Nanobody Design Against a GyrI-like Protein

The target is a GyrI-like domain-containing protein from an unclassified Rhodoblastus.

Target sequence: MLEAMEIVDMADFDVALIPVEVEAARIRDVMGSTLAELRAAVAAQGIAADGPWLTHHWRQPGEKFLFDLCLPTPRPVAATGRIRPGVISAARIARCHYVGDYSGLPGAWTAFSSWVAAQGVKTRADFWEIYLCGPASGLPPQEWRTELVKPLD

Starting nanobody, numbered sequentially along its chain: QVQLVESGGGLVQAGGSLRLSCAASGLTLRNYAMGWFRQAPGKEREFVAAIRLSDSTEYADSVKGRFTISRDNSKNTQYLQMNSLKPEDTAVYYCAATSPIVTLSDTGVYYWGQGTQVTVSS

Computed backbone of the complex, before any changes:
Amino acid sequence: MLEAMEIVDMADFDVALIPVEVEAARIRDVMGSTLAELRAAVAAQGIAADGPWLTHHWRQPGEKFLFDLCLPTPRPVAATGRIRPGVISAARIARCHYVGDYSGLPGAWTAFSSWVAAQGVKTRADFWEIYLCGPASGLPPQEWRTELVKPLD
Amino acid sequence: QVQLVESGGGLVQAGGSLRLSCAASGLTLRNYAMGWFRQAPGKEREFVAAIRLSDSTEYADSVKGRFTISRDNSKNTQYLQMNSLKPEDTAVYYCAATSPIVTLSDTGVYYWGQGTQVTVSS
């Protein structure tokens, strides 16, 4: 179910990130281990690593998904291995709140994109998913929460 | 089920202090931007304070310097310390949760608490 569709301003925030390129069929195989690697590397630098995480997709996926797996941080991390510091830049965004398991995300994006188009705004090619409540929560999948974000301009 | 439960409201004399608490269940508080709104009788609900992922804080001008928002992630609870209270601070205070990446606004709130009454007598 989609809720809370609106256009708002987003401020800058720092992230630690790992760039990911993966075939769609293998996304589930790599997400958990990549997130664990990112959290461990951030924690090794003395930075709190237990917050929400997000994927920043630079364009609609084709055969492969190309995205940054990101963890918001209170200050920039040092680059180490494949972990890099990054900034999610301030932007005007469209956002909504999806409730349900991850199999419903493609349909949620379709409905959300239709709503965004109806607002008569120009959009960028990139987008985010922010994982507020998922498998680690212990809640049933129908109660999981993901924020969908589409930057404008 | 997500539930935000406020406590700590009550009657206090002007110049006094109160600490409000908001305990969360059904969500992990550290994953959200958290905040407080208030509504006085006959007025629109207004922003009071917010705390975001990196513990950055934001305050309404009317409370800046007197109120302090904080959170304890191990207890899944946020707090509003209210000092130097004025009769104008009399209102129902609501706990709020929204996206960790946006400015907290009334229309963008995902979850509201039930509210707790604060009354400041002159």

Every structure and binding outcome here comes from computation, not experiment.

Step 1. With Ser54Gly/Pro100Thr introduced, the binder's predicted affinity falls. Ser54 in CDR2 rests against target Pro74, and Pro100 in CDR3 against target Pro52 and Leu132. The variant cannot be placed reliably. Both replacements may loosen their loops, but their effects are inseparable, and the starting design stays.

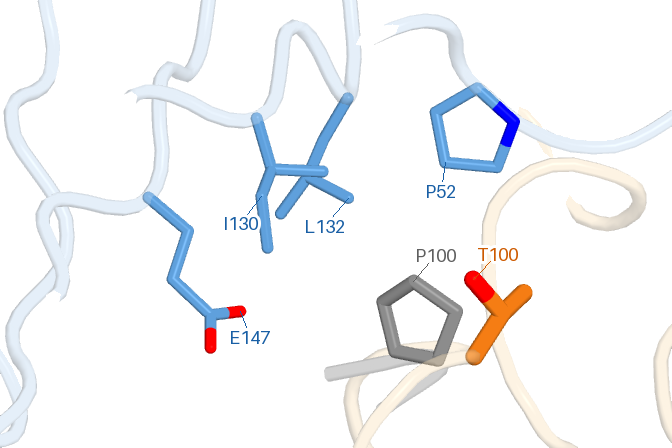
Pro100Thr near target Pro52 and Leu132, with the old side chain gray, the new one orange and target residues blue. Only one of the repeated predictions is pictured each time, with dashes for its possible hydrogen bonds; some don't hold up in repeat predictions, and the text doesn't count them.

Step 2. There is reason to expect that Ile101Val makes binding weaker. Ile101 in CDR3 lies against target Met10, Phe13 and Ile130. Valine, one carbon shorter, loses Met10, while binder Tyr111 loses target His97. Poorer filling of this hydrophobic patch may contribute, and isoleucine stays.

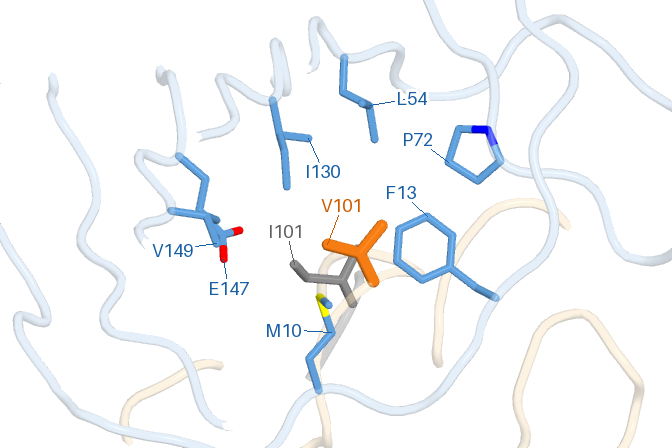
Ile101Val among target Met10, Phe13 and Ile130.

Step 3. Introduce Thr107Val and what you get is a steep decline in predicted binding. Thr107 in CDR3 only grazes target Glu6, and the variant has no dependable pose. Trading a hydroxyl for a methyl may be unfavorable beside a carboxylate, though so faint a contact hardly explains the drop. Threonine stays.

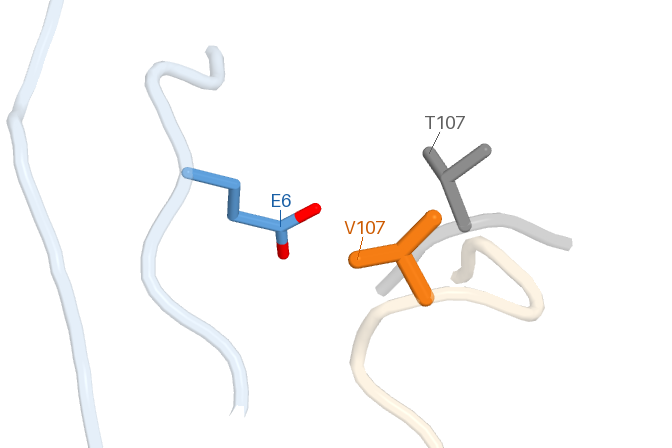
Thr107Val beside target Glu6.

Step 4. Owing to Asn31Ser, the modelled complex weakens. Asn31 in CDR1 touches target Pro52 and hydrogen-bonds to the backbone of target Leu132. Serine may be too short to do both, although the variant's placement is too uncertain to tell. Asparagine stays.

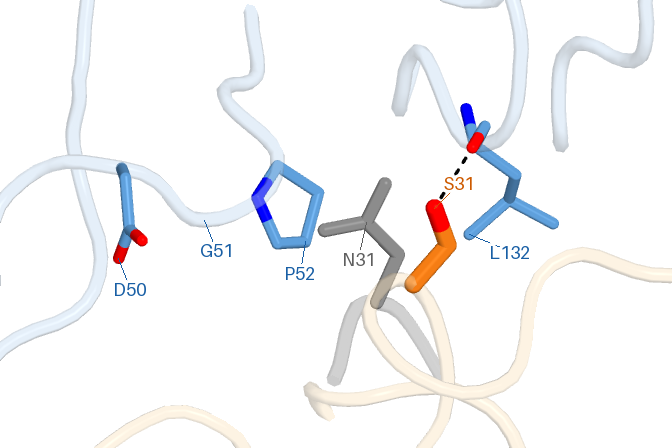
Asn31Ser near target Pro52 and Leu132.

Step 5. With Tyr32His/Thr107Ser introduced, predicted affinity falls sharply, and the pair is dropped. Tyr32 in CDR1 leans on target Leu132, for which histidine offers a smaller, more polar ring. Serine keeps the hydroxyl of Thr107, near target Glu6. No trustworthy pose emerges, and neither replacement can be singled out.

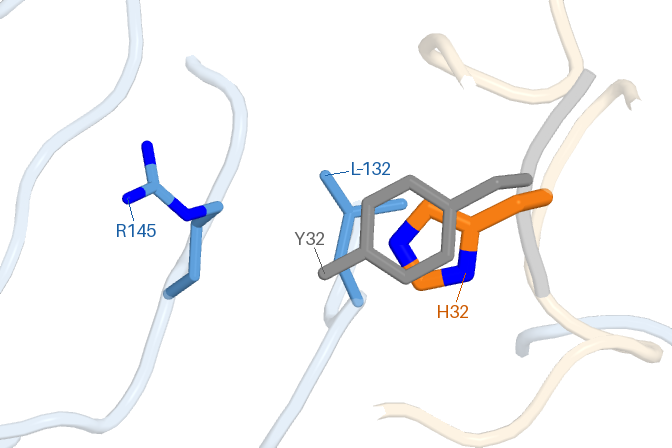
Tyr32His near target Leu132 and Arg145.

Step 6. There is reason to expect that Ser105Gly makes binding much weaker. Ser105 in CDR3 has no consistent contact with the target, and the variant cannot be positioned with confidence, so contacts offer no explanation. Glycine's flexibility might unsettle the loop. Serine stays.

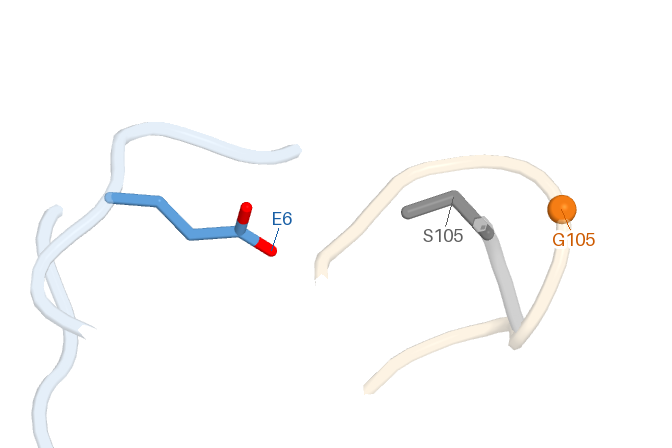
Ser105Gly near target Glu6, with the variant overlaid on the earlier pose.

Step 7. Introduce Thr103Lys and what you get is an improvement in predicted binding. Thr103 in CDR3 merely brushes target Asp9, whereas Lys103 forms a backbone-to-backbone hydrogen bond with it. Binder Leu53 also trades target Pro52 for Phe13. A positive charge may suit this acidic neighborhood, but no salt bridge appears. This becomes the best design so far.

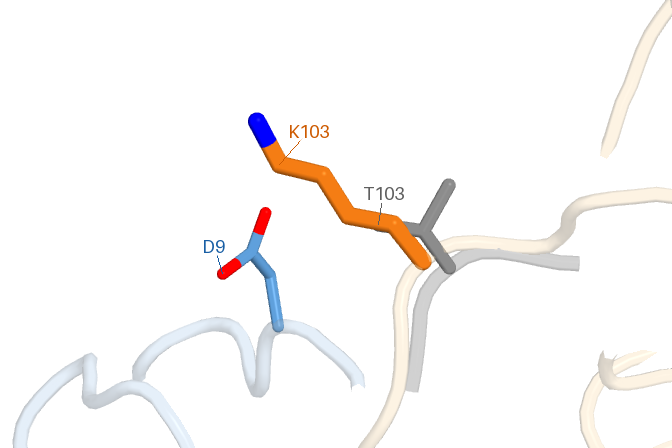
Thr103Lys beside target Asp9.

Step 8. Despite Ser54Leu, the modelled complex holds about as well as before. Serine touches only target Pro74, while leucine spans Pro72, Thr73 and Pro74. Binder Asn31 gains packing on target Leu132, and binder Asn73 a hydrogen bond to target Asp50. More contacts need not mean a better prediction, and leucine is not kept.

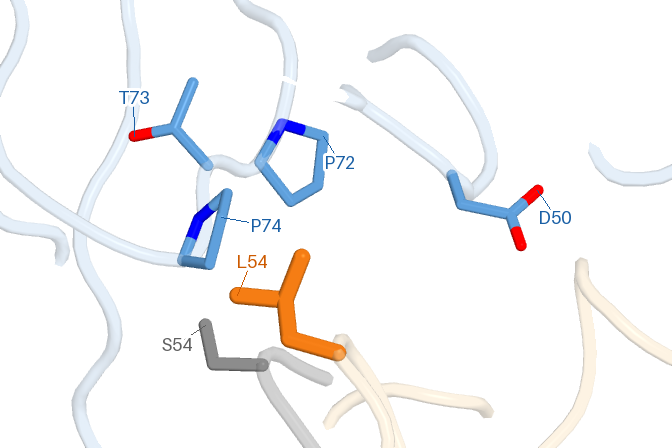
Ser54Leu beside target Pro72, Thr73 and Pro74.

Step 9. With Asn31Val/Val102Met introduced, predicted affinity falls. Val31 touches target Ala48, Gly51 and Pro52, but cannot make asparagine's hydrogen bond to target Leu132. In CDR3, Val102 rests on target Val8, whereas methionine reaches Ile93, Arg95 and Glu147 instead. The pose shifts, and binder Tyr32 leaves Leu132. Either replacement could be responsible, and both are dropped.

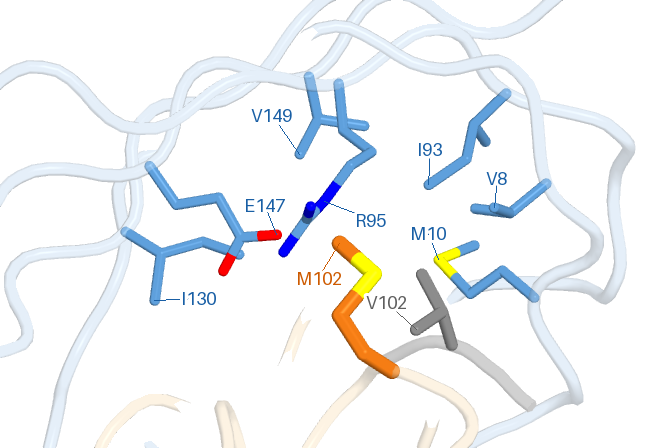
Val102Met near target Val8, Ile93, Arg95 and Glu147.

Step 10. There is reason to expect that Ser99Tyr/Tyr110Phe makes binding far weaker. In CDR3, Ser99 hydrogen-bonds to target Glu147, and Tyr110 to both Arg95 and Glu147. The pair adds bulk at one position and removes a hydroxyl at the other, plausibly disrupting this polar network. No reliable pose is available to confirm that, and neither is kept.

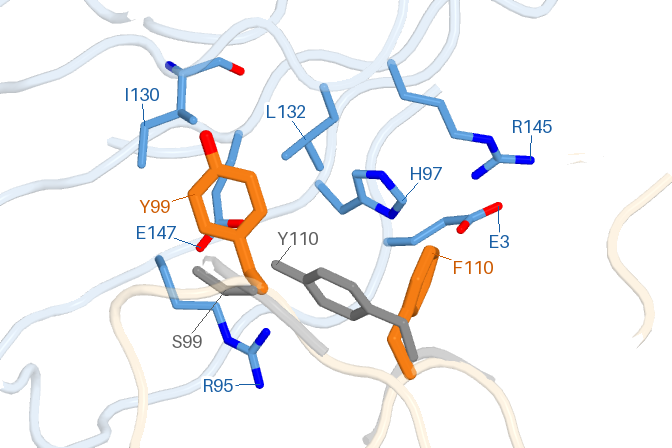
Ser99Tyr/Tyr110Phe near target Arg95, His97 and Glu147, with the variant overlaid on the earlier pose.

Step 11. Introduce Thr28Ile/Ser54Trp and what you get is better predicted binding. Thr28 in CDR1 has no stable partner, but isoleucine reaches target Ser137. Trp54 extends serine's contact with target Pro74 to Pro72 and Thr73, and aromatic rings generally sit well against proline. The binder's first two residues also engage target Glu143 and Arg145, while binder Thr98 loses its hydrogen bond to target Arg95. Leucine covered the same stretch without benefit, so the gain may reflect the ring, Ile28 or both. The pair carries forward.

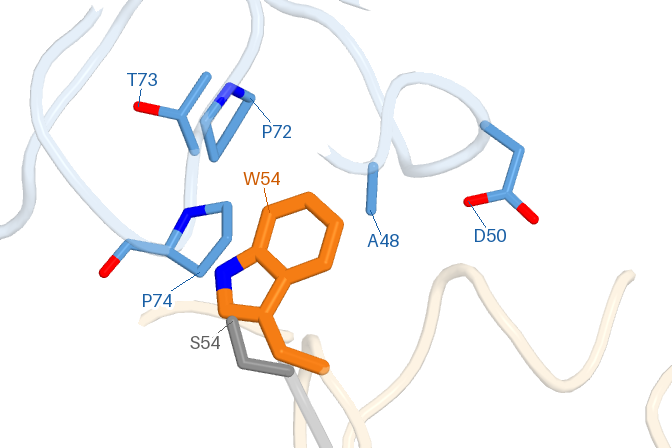
Ser54Trp beside target Pro72, Thr73 and Pro74, with the old binder overlaid on the new pose.

Step 12. Owing to Thr107Ser/Tyr110Asp, the modelled complex strengthens. Thr107 by now hydrogen-bonds to target Glu6, whereas serine only skims Glu6 and Val8. Asp110 gives up tyrosine's contacts with target Glu147 but forms a salt bridge with Arg95 and a hydrogen bond to His97. Binder Ile101 also reaches target Val149. Charge pairing is a plausible reason, though aspartate is not tested alone. Both join the best design so far.

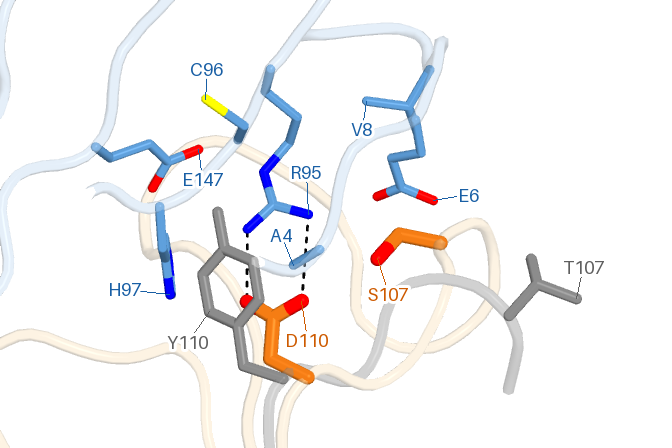
Thr107Ser/Tyr110Asp near target Glu6, Arg95 and His97.

Step 13. With Arg30Leu/Thr98Asp introduced, predicted affinity falls steeply. Arg30 in CDR1, initially salt-bridged to target Asp50, has no steady partner at this stage; leucine settles against Asp50 and Gly51. Asp98 in CDR3, like threonine, scarcely reaches target Arg95. Binder Ser99 loses Arg95, and binder Gly108 its backbone hydrogen bond to target Glu6. Making the binder more negative near acidic target residues may be costly. The pair is dropped.

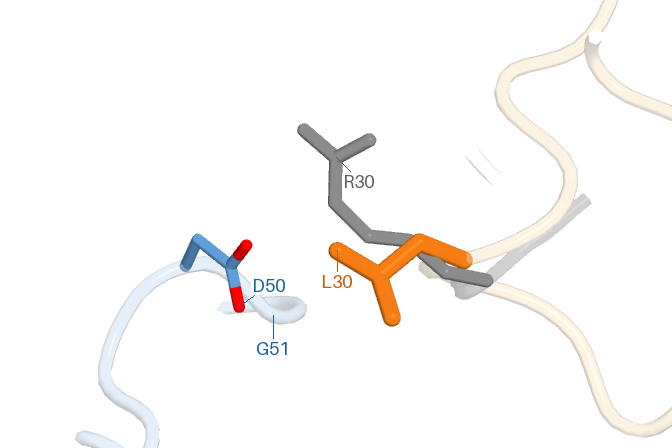
Arg30Leu beside target Asp50 and Gly51.

Step 14. There is reason to expect that Arg30Lys makes binding neither stronger nor weaker. Lysine adds a hydrogen bond to the backbone of target Asp50, where arginine has no lasting contact. The preserved positive charge may be why so little changes. Arginine stays.

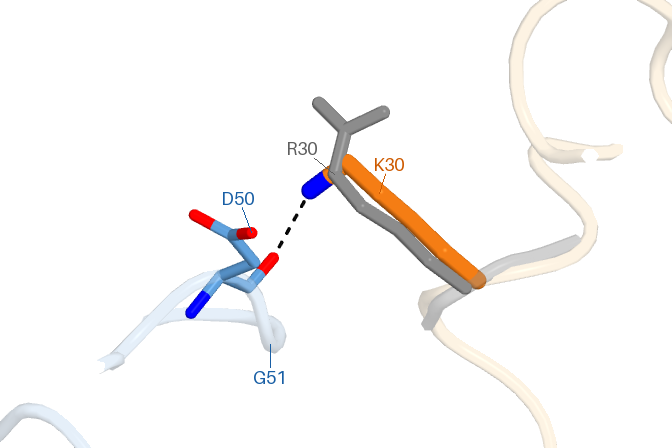
Arg30Lys beside target Asp50 and Gly51.

Step 15. Introduce Leu53Trp and what you get is a gain in predicted binding. Leu53 in CDR2 now only grazes target Asp50, Gly51, Pro52 and Pro72. Tryptophan presses against Phe13, Asp50, Pro52 and Pro72, suggesting that its broad ring fills space leucine leaves open. Target Asp50 also gains a backbone hydrogen bond from binder Trp54 and a salt bridge with binder framework Arg71. This becomes the best design so far.

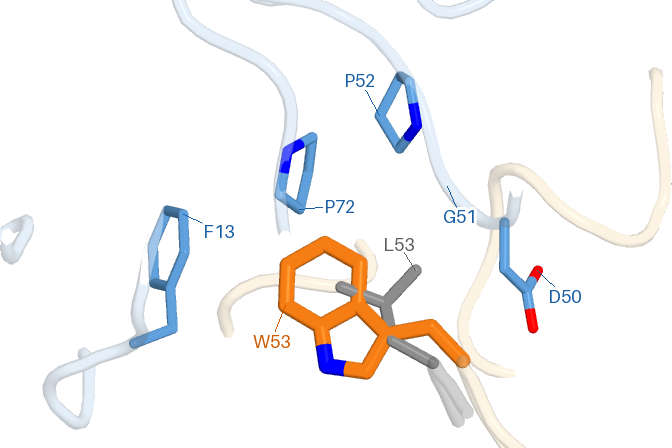
Leu53Trp among target Phe13, Asp50, Pro52 and Pro72.

Step 16. With Ile101Val in this newer background, the modelled complex stays about as strong as before. Valine loses target Val149 but keeps Met10, Phe13 and Ile130. Retaining Met10 may explain the difference from step 2: a replacement's cost can depend on its surroundings. Isoleucine stays.

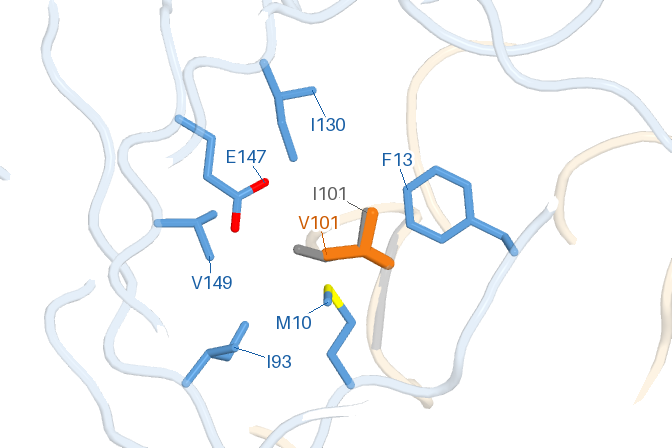
Ile101Val among target Met10, Phe13, Ile130 and Val149.

Step 17. With Ile101Arg/Tyr111Phe introduced, predicted affinity falls. Arg101 keeps target Phe13 and hydrogen-bonds to the backbone at Ala11 and Asp12, but abandons Met10, Ile130 and Val149. Phe111 in CDR3 still lies against target Arg145, without tyrosine's hydrogen bonds to it and Glu3. Binder Pro100 also loses target Pro52 and Leu132. Lost packing and the missing hydroxyl could both matter, and neither replacement is kept.

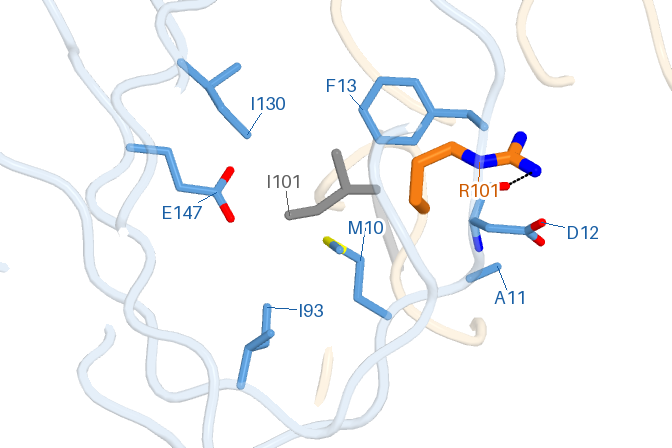
Ile101Arg near target Met10, Ala11, Asp12 and Phe13.

Step 18. There is reason to expect that Asn31Glu/Tyr111Pro makes binding much weaker. Glu31 touches target Leu132 and forms a salt bridge with Arg145, but loses Pro52 and the hydrogen bond to the Leu132 backbone. Pro111 retains none of tyrosine's contacts. The pose shifts, pulling binder Ile28, Tyr32 and Trp53 off target Ser137, Leu132 and Phe13, respectively. One salt bridge apparently cannot offset these losses, and the pair is dropped.

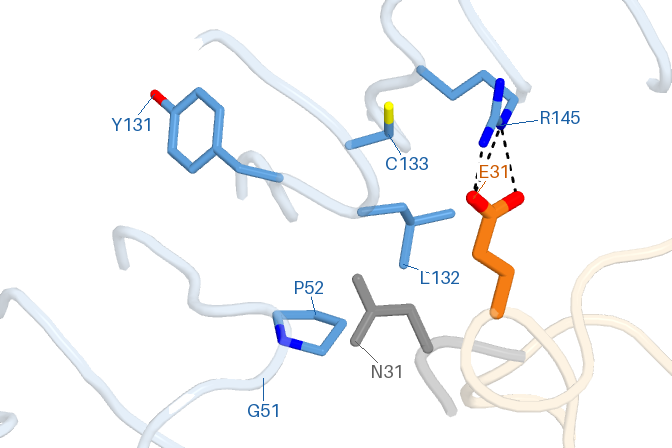
Asn31Glu near target Pro52, Leu132 and Arg145.

The best design overall comes from step 15 and carries Thr28Ile/Leu53Trp/Ser54Trp/Thr103Lys/Thr107Ser/Tyr110Asp. Its interface is modelled with confidence, and its predicted binding is far better than the starting design's.

Final sequence: QVQLVESGGGLVQAGGSLRLSCAASGLILRNYAMGWFRQAPGKEREFVAAIRWWDSTEYADSVKGRFTISRDNSKNTQYLQMNSLKPEDTAVYYCAATSPIVKLSDSGVDYWGQGTQVTVSS

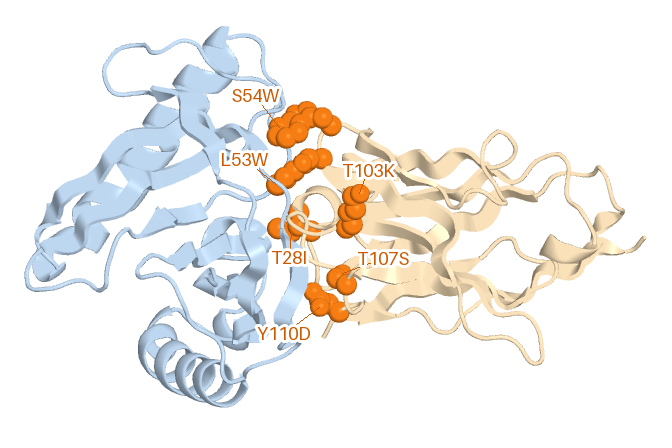
The final complex, with the target pale blue, the binder pale orange and side chains that differ from the start as orange spheres.

The predictions favor a binder that covers this target's hydrophobic patches and matches the polar groups beside them. For packing, they favor tryptophans at binder positions 53 and 54, against target Phe13, Pro52 and Pro72 through Pro74, and an aliphatic residue at 101, preferably isoleucine, against target Met10, Phe13 and Ile130. Binder Tyr32 and Pro100 cover target Leu132, Val102 meets target Val8, and Ile28 meets target Ser137.

On the polar side, they favor binder Asn31 for the target Leu132 backbone, Ser99 for target Glu147, Asp110 for target Arg95 and His97, and Tyr111 for target Glu3 and Arg145. Binder Arg71 pairs with target Asp50, lysine is preferred to threonine at 103, and either arginine or lysine serves at 30.

They disfavor glycine at 105, valine at 107 and serine at 31. With less certainty, because these come only in pairs, they also disfavor valine or glutamate at 31, bulk at 99, arginine at 101, loss of the Tyr111 hydroxyl and added negative charge around 30 and 98.